The starting design was a 63-residue minibinder that laid two helices against the symmetrical bis(5'-nucleosyl)-tetraphosphatase of Acholeplasmataceae. All structures and binding outcomes here were predicted in silico, with a model's interface score as the judge, and none was measured.

Target: MILEIRKAVEEKLEKHPERLKHVLGVYEMATKLAEHYNQEVEPIQIAALFHDYSKYDDLVDQIRYIDLKLVKKYSETPVMYHALAAAALLEYRYDIKNKEILSAIRKHVWGDENMSMADKIVLISDKIELGRTYPKVEHFRNLAFTDIDQAIYEFLVDNISYNKQQGNKIHDEQYLVIEKIKEQLDDKTRTDN

Starting design: MPYVSDPDDYKRLKKLRKKMMKAYKKFKESSDEDERKLYKKYIRKLIKELIDLLEKIQKEKKQ

The predicted pose of the binder on its target:
Amino acid sequence: MILEIRKAVEEKLEKHPERLKHVLGVYEMATKLAEHYNQEVEPIQIAALFHDYSKYDDLVDQIRYIDLKLVKKYSETPVMYHALAAAALLEYRYDIKNKEILSAIRKHVWGDENMSMADKIVLISDKIELGRTYPKVEHFRNLAFTDIDQAIYEFLVDNISYNKQQGNKIHDEQYLVIEKIKEQLDDKTRTDN
Amino acid sequence: MPYVSDPDDYKRLKKLRKKMMKAYKKFKESSDEDERKLYKKYIRKLIKELIDLLEKIQKEKKQ
């Protein structure tokens, strides 16, 4: 199963070696985080390998695999489409119906209000894999292994500012995800008291 | 390409796909931040046109 998925991704991204290097880096980081947080490793590894499968497909080709209601939902933020297309392709072309795997792929761009640990691991691994070199990356790497919710929260807040600077729209869902994670973090503080 | 029964819809879909591919190419080739933002806005407009066309095609399949 995982060897077949890895070969498919390597073939798909053959012409994009920097993207393939990133994907393999996400696979390695997600493995380390899964082990650290005592999670089943193989589902997380499959999601990490496949998360960018559709990254360089034309938008028309991505959209054909996506429910039209979701295409409409994310029409101002088409960066979401590659995640939705990859999950659909993994389910329908490779017959992988594991909900944990498909969820982690769909949610890897900016998360969701309801995230499993697997979802969180794939999301943050995409941002902190060892090939990433932006100034704060080491802070986020350390934080992810200490408090994954705090790492995700801080990254998503920073990401809002970055996307605005780039001329990208911010989907209302992104704010809801940040609010939900903050609520979870605040609950942990109250519980520790 | 999705299956379409109306030849005019098929031609519109092909034309729209070419417009989107050209817009992405120009976006990737541009180093000017303002020009890149304009191409991003244009791409979002093309996505809305694609959605309208796909809704029309979907409605025709149900008829």

On the binder's first helix, Arg17 formed salt bridges with target Asp58 and Asp61, while Met20 lay against target Leu59 and Val60. On the second, Ile47, Leu50, Ile51 and Leu54 covered a largely nonpolar surface, flanked by salt bridges to target Glu76 and Lys72. Each candidate mutated the parent sequence, the best design up to that point.

## Candidate 1: K40D

Binder Lys40 hydrogen-bonded to target Asn168 and the backbone of Gln166. Reversing its charge left the score essentially level, and the parent sequence stayed. Asp40 found no lasting partner, and binder Lys37 lost touch with target Gly167, suggesting that these contacts contributed little.

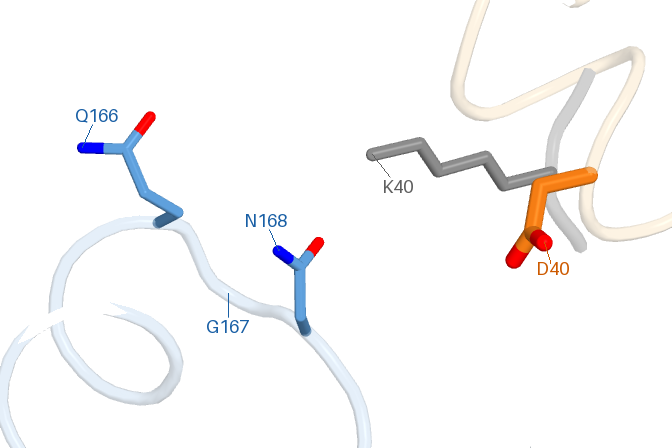
K40D beside target Gln166, Gly167 and Asn168, with the old side chain gray, the new one orange and target residues blue. Here and below, any dashes link polar atoms that lie close in one sampled model; the text goes by what most predictions agree on, which may be fewer bonds.

## Candidate 2: M1Q/R17K/R44S/I51H

Binder Met1 grazed target Arg64, and Arg17 paired with Asp58 and Asp61. Binder Arg44 bridged to target Glu76, while Ile51 rested on Val71 and Lys72. The candidate was far inferior by the score and was discarded. The model could not place it reliably. Losing a salt bridge while making a hydrophobic contact polar may have been too costly, though no mutation was isolated.

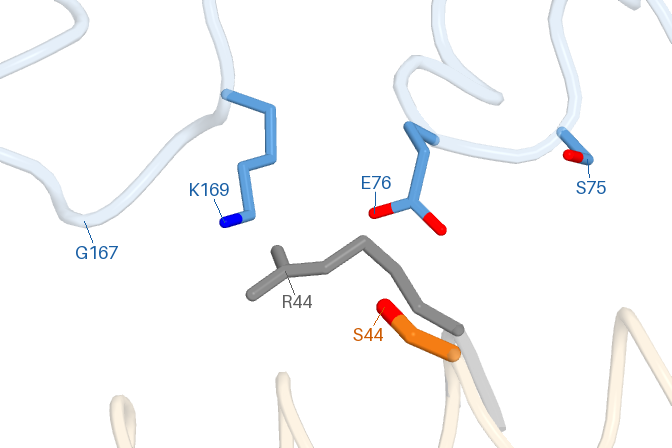
R44S, laid onto the parent's pose, near target Ser75, Glu76 and Lys169.

## Candidate 3: L50M

Binder Leu50 sat against target Ile63. With methionine there, the design proved far inferior, and leucine was retained. No dependable binding arrangement emerged, so contacts could not explain the loss. Methionine is also hydrophobic, but its flexible, unbranched chain may have supported this spot poorly.

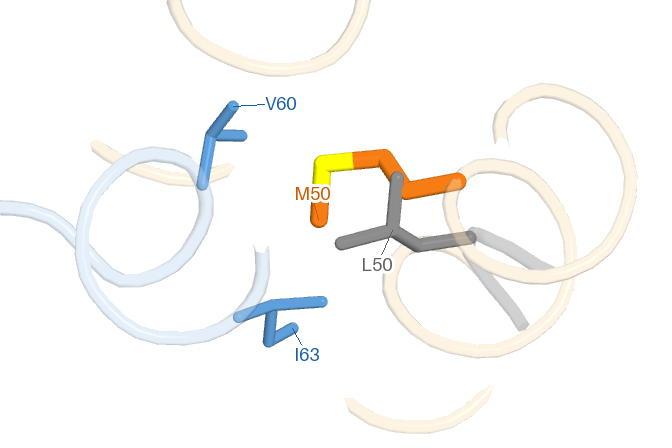
L50M next to target Val60 and Ile63.

## Candidate 4: Y24R

Binder Tyr24, on the first helix, only brushed target Leu59. The score rated the mutant superior, and it became the parent sequence. Arg24 lay against Leu59 and hydrogen-bonded to the backbone of target Asp57, although binder Met20 lost contact with Val60. Arginine probably suited the site by combining a long aliphatic stem with a hydrogen-bond donor at its tip.

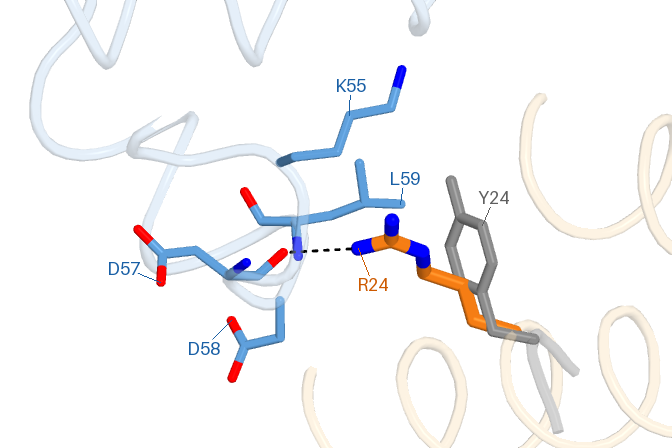
Y24R beside target Asp57, Asp58 and Leu59.

## Candidate 5: R24S/K37E/K40I/K48E

Binder Arg24 engaged target Asp57 and Leu59. Of the three lysines, Lys37 touched target Gly167, Lys40 bonded to Gln166 and Asn168, and Lys48 paired with Glu76. This combination was far inferior and went no further.

Ser24, Glu37 and Ile40 made no persistent contacts. Glu48 hydrogen-bonded to target Ser75, but binder Arg44 lost its salt bridge to Glu76. Removing so much positive charge near acidic target residues plausibly caused the decline.

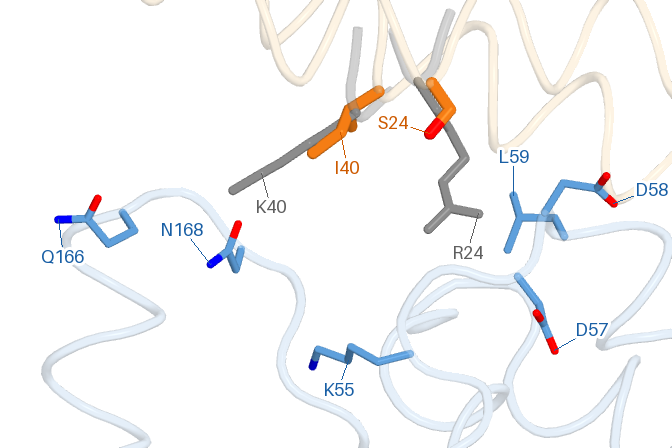
R24S and K40I, with target Asp57, Leu59, Gln166 and Asn168.

## Candidate 6: L13E/R17K/E33F/L50H

Binder Leu13 and Glu33 had no regular partners, and Leu50 touched target Ile63. Binder Arg17 bridged to target Asp58 and Asp61 but also approached the like-charged Arg64. Superior by the score, this candidate passed all four mutations to the new parent sequence.

Lys17 kept both salt bridges without crowding Arg64, and Glu13 reached target Val60. Phe33 settled on target Gln166 and Gly167, where the absence of a glycine side chain can expose backbone to a flat ring. His50 spanned Val60 and Ile63. Reduced repulsion and broader packing may both have helped, but their shares could not be separated.

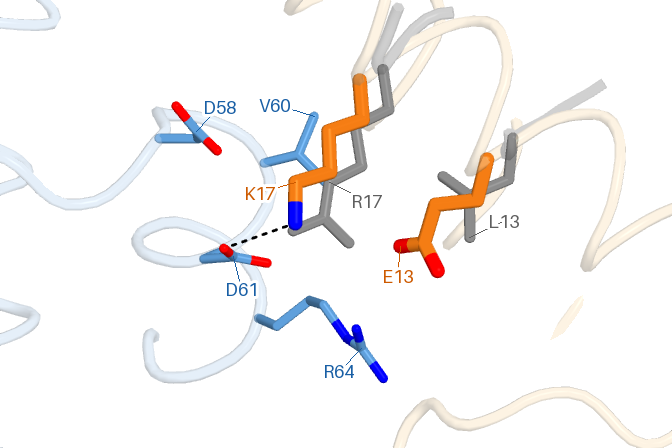
R17K and L13E among target Asp58, Val60, Asp61 and Arg64.

## Candidate 7: E13Y/L54K

Binder Glu13 touched target Val60, and Leu54 met Leu68 near the end of the second helix. The result was inferior, so neither mutation was kept. Both old contacts survived, while Tyr13 added a hydrogen bond to target Asp61 and Lys54 bonded to the backbone of Arg64 and Ile66. These bonds may not have repaid the cost of drawing a charge out of water beside a nonpolar patch.

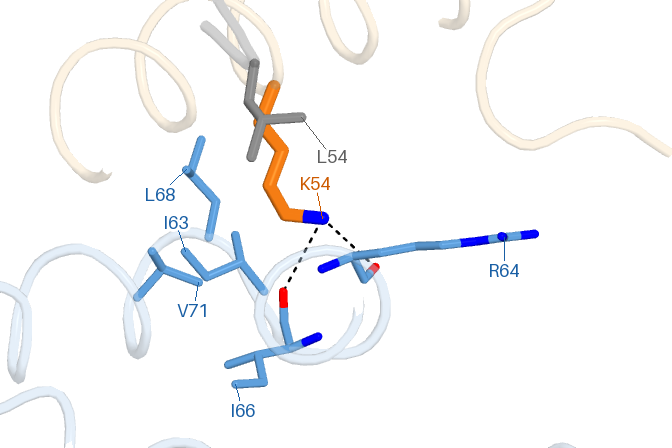
L54K near target Arg64, Ile66 and Leu68.

## Candidate 8: Y3P/M20L/I47V/Q58E

Binder Tyr3 had no consistent contact, Met20 leaned on target Leu59, and Gln58 skimmed Leu68. Binder Ile47 nestled among target Ile63, Ser75, Pro78 and Tyr81. The score was far inferior, and the parent sequence stood. Its mutant could not be positioned with confidence. Shorter side chains at 20 and 47 may have left the central packing incomplete.

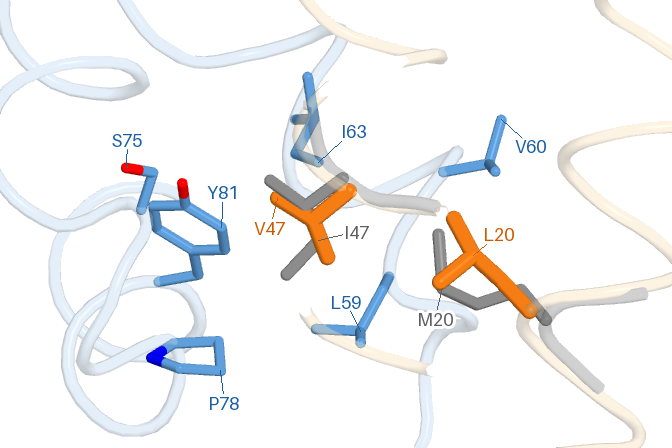
I47V and M20L, laid onto the parent's pose, with target Leu59, Ile63, Pro78 and Tyr81.

## Candidate 9: M1L/M20I/H50F/Q58D

Binder Met1 was now unengaged, and Gln58 scarcely reached target Leu68. Binder Met20 contacted target Leu59, while His50 covered Val60 and Ile63. These mutations made the design far inferior and were dropped.

Ile20 touched Leu59 and Val60, Phe50 kept the histidine's partners, and Leu1 and Asp58 of the binder held nothing. Binder Ile47 exchanged target Ile63 for Leu59, and Glu13 left Val60. Such modest shifts did not explain so large a loss.

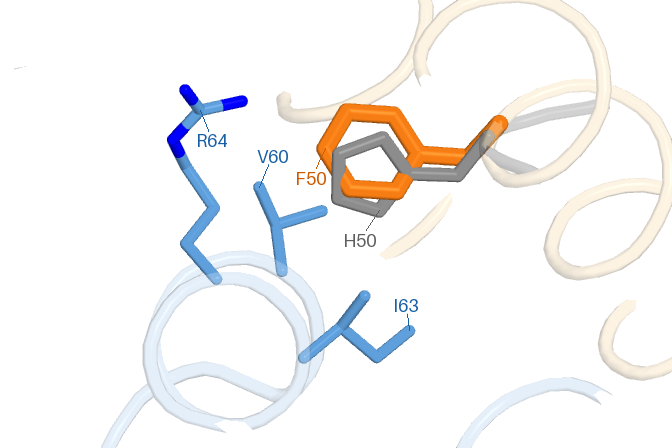
H50F facing target Val60, Ile63 and Arg64.

## Candidate 10: E13R/L16Q/M21L/I51T

Binder Glu13 lay on target Val60, which Leu16 only grazed. Binder Met21 touched target Asp58, and Ile51 met Val71 and Lys72. By the score the candidate was far inferior, leaving the parent sequence in place. Its binding geometry was uncertain. Arg13 might have repelled target Arg64, and Thr51 offered less hydrophobic surface, but either cause remained conjecture.

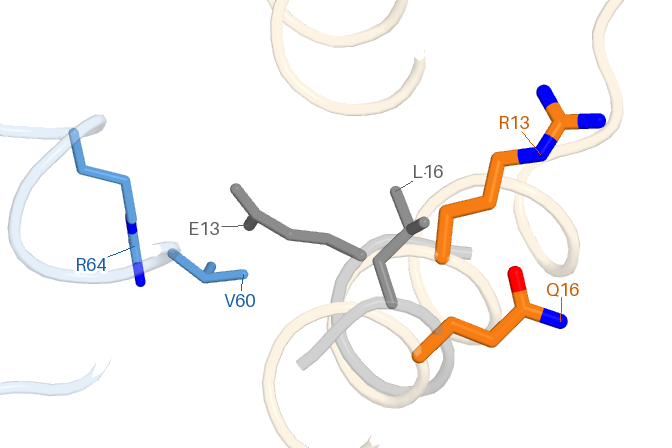
E13R and L16Q, laid onto the parent's pose, near target Val60 and Arg64.

## Candidate 11: K17Y/E55A

Binder Lys17 formed salt bridges with target Asp58 and Asp61, and Glu55 formed one with Lys72. The double mutant was rejected as far inferior. No trustworthy complex was predicted. Neither replacement carried a charge, so the likeliest explanation was the loss of ion pairing on both helices at once.

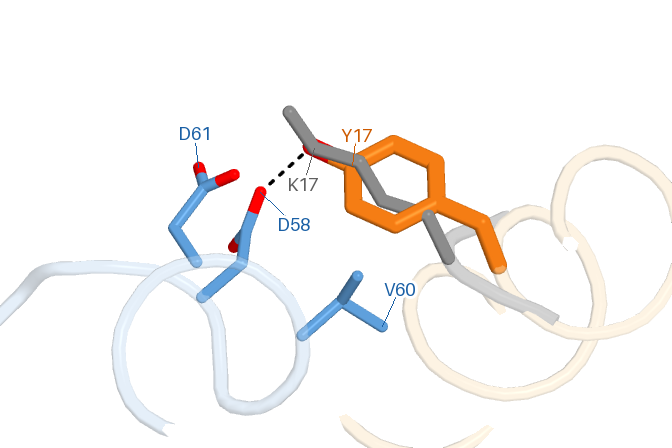
K17Y beside target Asp58, Val60 and Asp61.

## Candidate 12: L16Y/K40Y

Binder Leu16 lightly touched target Val60, while Lys40 bonded to Gln166 and Asn168. The two tyrosines gave an inferior score and were not carried forward.

Tyr16 remained marginal. Tyr40 hydrogen-bonded to the backbone of target Glu76 and lay against Pro78 and Lys169. The binder's N-terminal loop gained contacts, but its Ile47 lost target Ile63 and its Glu13 lost Val60. Since aspartate had been tolerated at 40, disturbance from added bulk seemed likelier than a need for lysine.

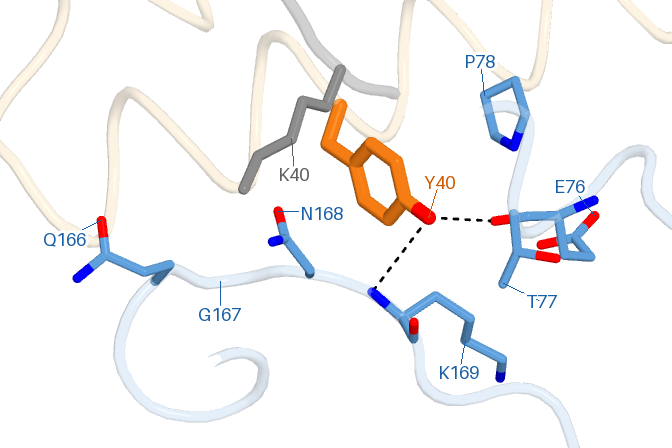
K40Y among target Glu76, Pro78, Gln166, Asn168 and Lys169.

## Candidate 13: Y3P/H50F

Binder Tyr3 had no stable partner, and His50 rested on target Val60 and Ile63. The candidate was comparable by the score, and the parent sequence was retained.

Pro3 stayed unengaged and Phe50 covered the same pair, although binder Lys17 lost its salt bridge to target Asp58. Either ring apparently served at 50. This suggested that the losses in candidates 8 and 9 involved their other mutations, which in both cases included binder Met20 and Gln58.

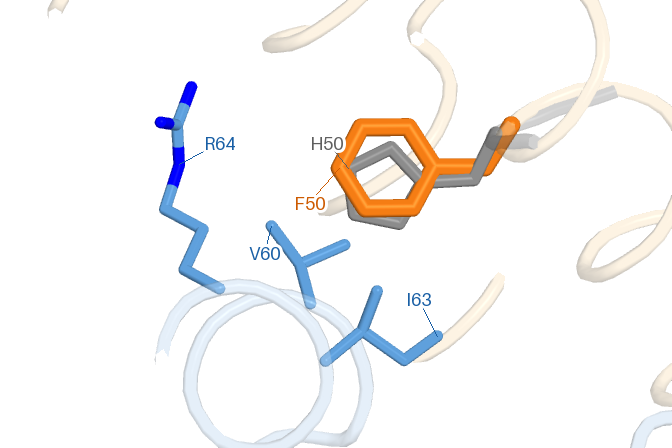
H50F against target Val60 and Ile63, with Arg64 nearby.

## Candidate 14: R24L/F33A

In the parent's model, binder Arg24 lay along target Leu59, and Phe33 covered Gln166 and Gly167. The pair of mutations was far inferior and was set aside. Leu24 still touched Leu59, but Ala33 reached nothing, and binder Lys40 lost its bond to the Gln166 backbone. Loss of the ring, of arginine's polar tip, or of both probably loosened the edges of the interface.

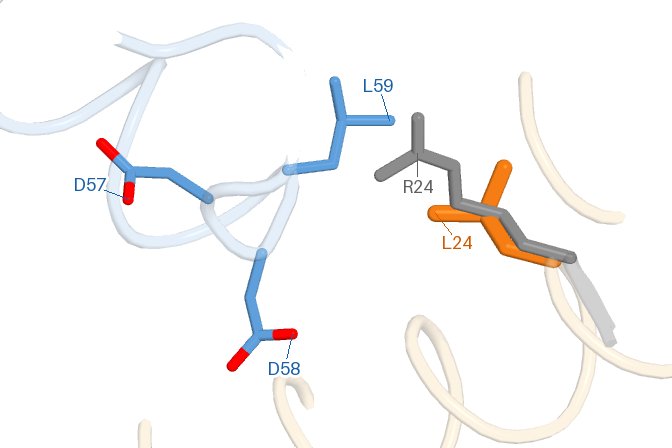
R24L near target Asp57, Asp58 and Leu59.

## Candidate 15: P2I/M21R

Binder Pro2, in the N-terminal loop, made no sustained contact, while Met21 lay against target Asp58. This candidate was superior by the score, and both mutations were adopted.

Arg21 formed a salt bridge with Asp58, the backbone of Ile2 hydrogen-bonded to target Arg64, and binder Met1 settled against Tyr65. Arginine presumably complemented the carboxylate better than methionine had, and removing proline may have freed the loop to approach. Either could have supplied the gain.

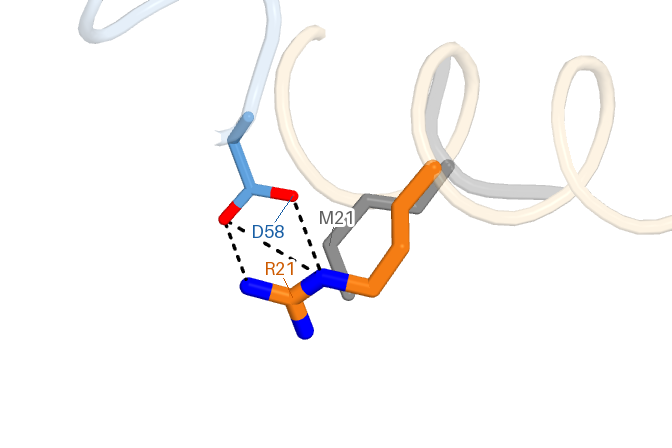
M21R beside target Asp58.

## What the predictions favored

Candidate 15 was the best design overall, far superior to the start in predicted binding and with a confidently modelled interface. It carried P2I/L13E/R17K/M21R/Y24R/E33F/L50H.

Final design: MIYVSDPDDYKREKKLKKKMRKARKKFKESSDFDERKLYKKYIRKLIKEHIDLLEKIQKEKKQ

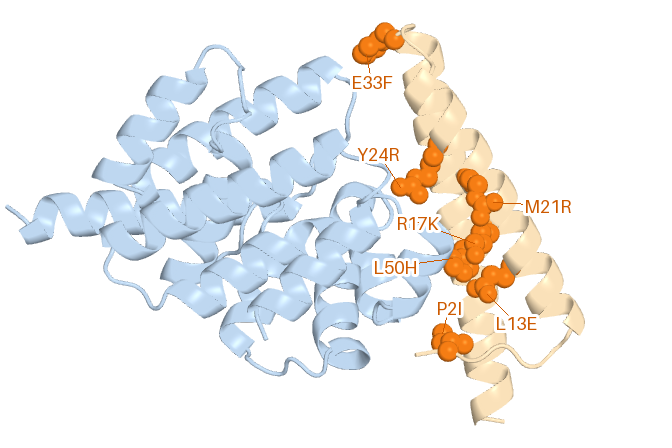
The final complex, with the target pale blue, the binder pale orange and side chains that differ from the start as orange spheres.

The predictions favored a first helix that matched the target's charges. Binder Lys17 and Arg21 paired with target Asp58, Lys17 also with Asp61, and Glu13 ultimately with Arg64. Binder Arg24, the only gain traced to a single mutation, reached the target's Asp57 backbone and Leu59.

At the center, the favored designs kept hydrophobic Met20, Ile47, Ile51 and Leu54 over target Leu59, Ile63, Val71 and Leu68 respectively, with histidine or phenylalanine at 50. Around them, binder Arg44 and Glu55 paired with target Glu76 and Lys72, Phe33 covered Gln166 and Gly167, and the N-terminal loop met Arg64 and Tyr65. Lysine at 40 appeared dispensable.

The clearest thing to avoid was methionine at 50. Candidates that shortened the central side chains, made them polar or removed the flanking charges also lost predicted binding, even when they added hydrogen bonds, though those lessons came from combined mutations.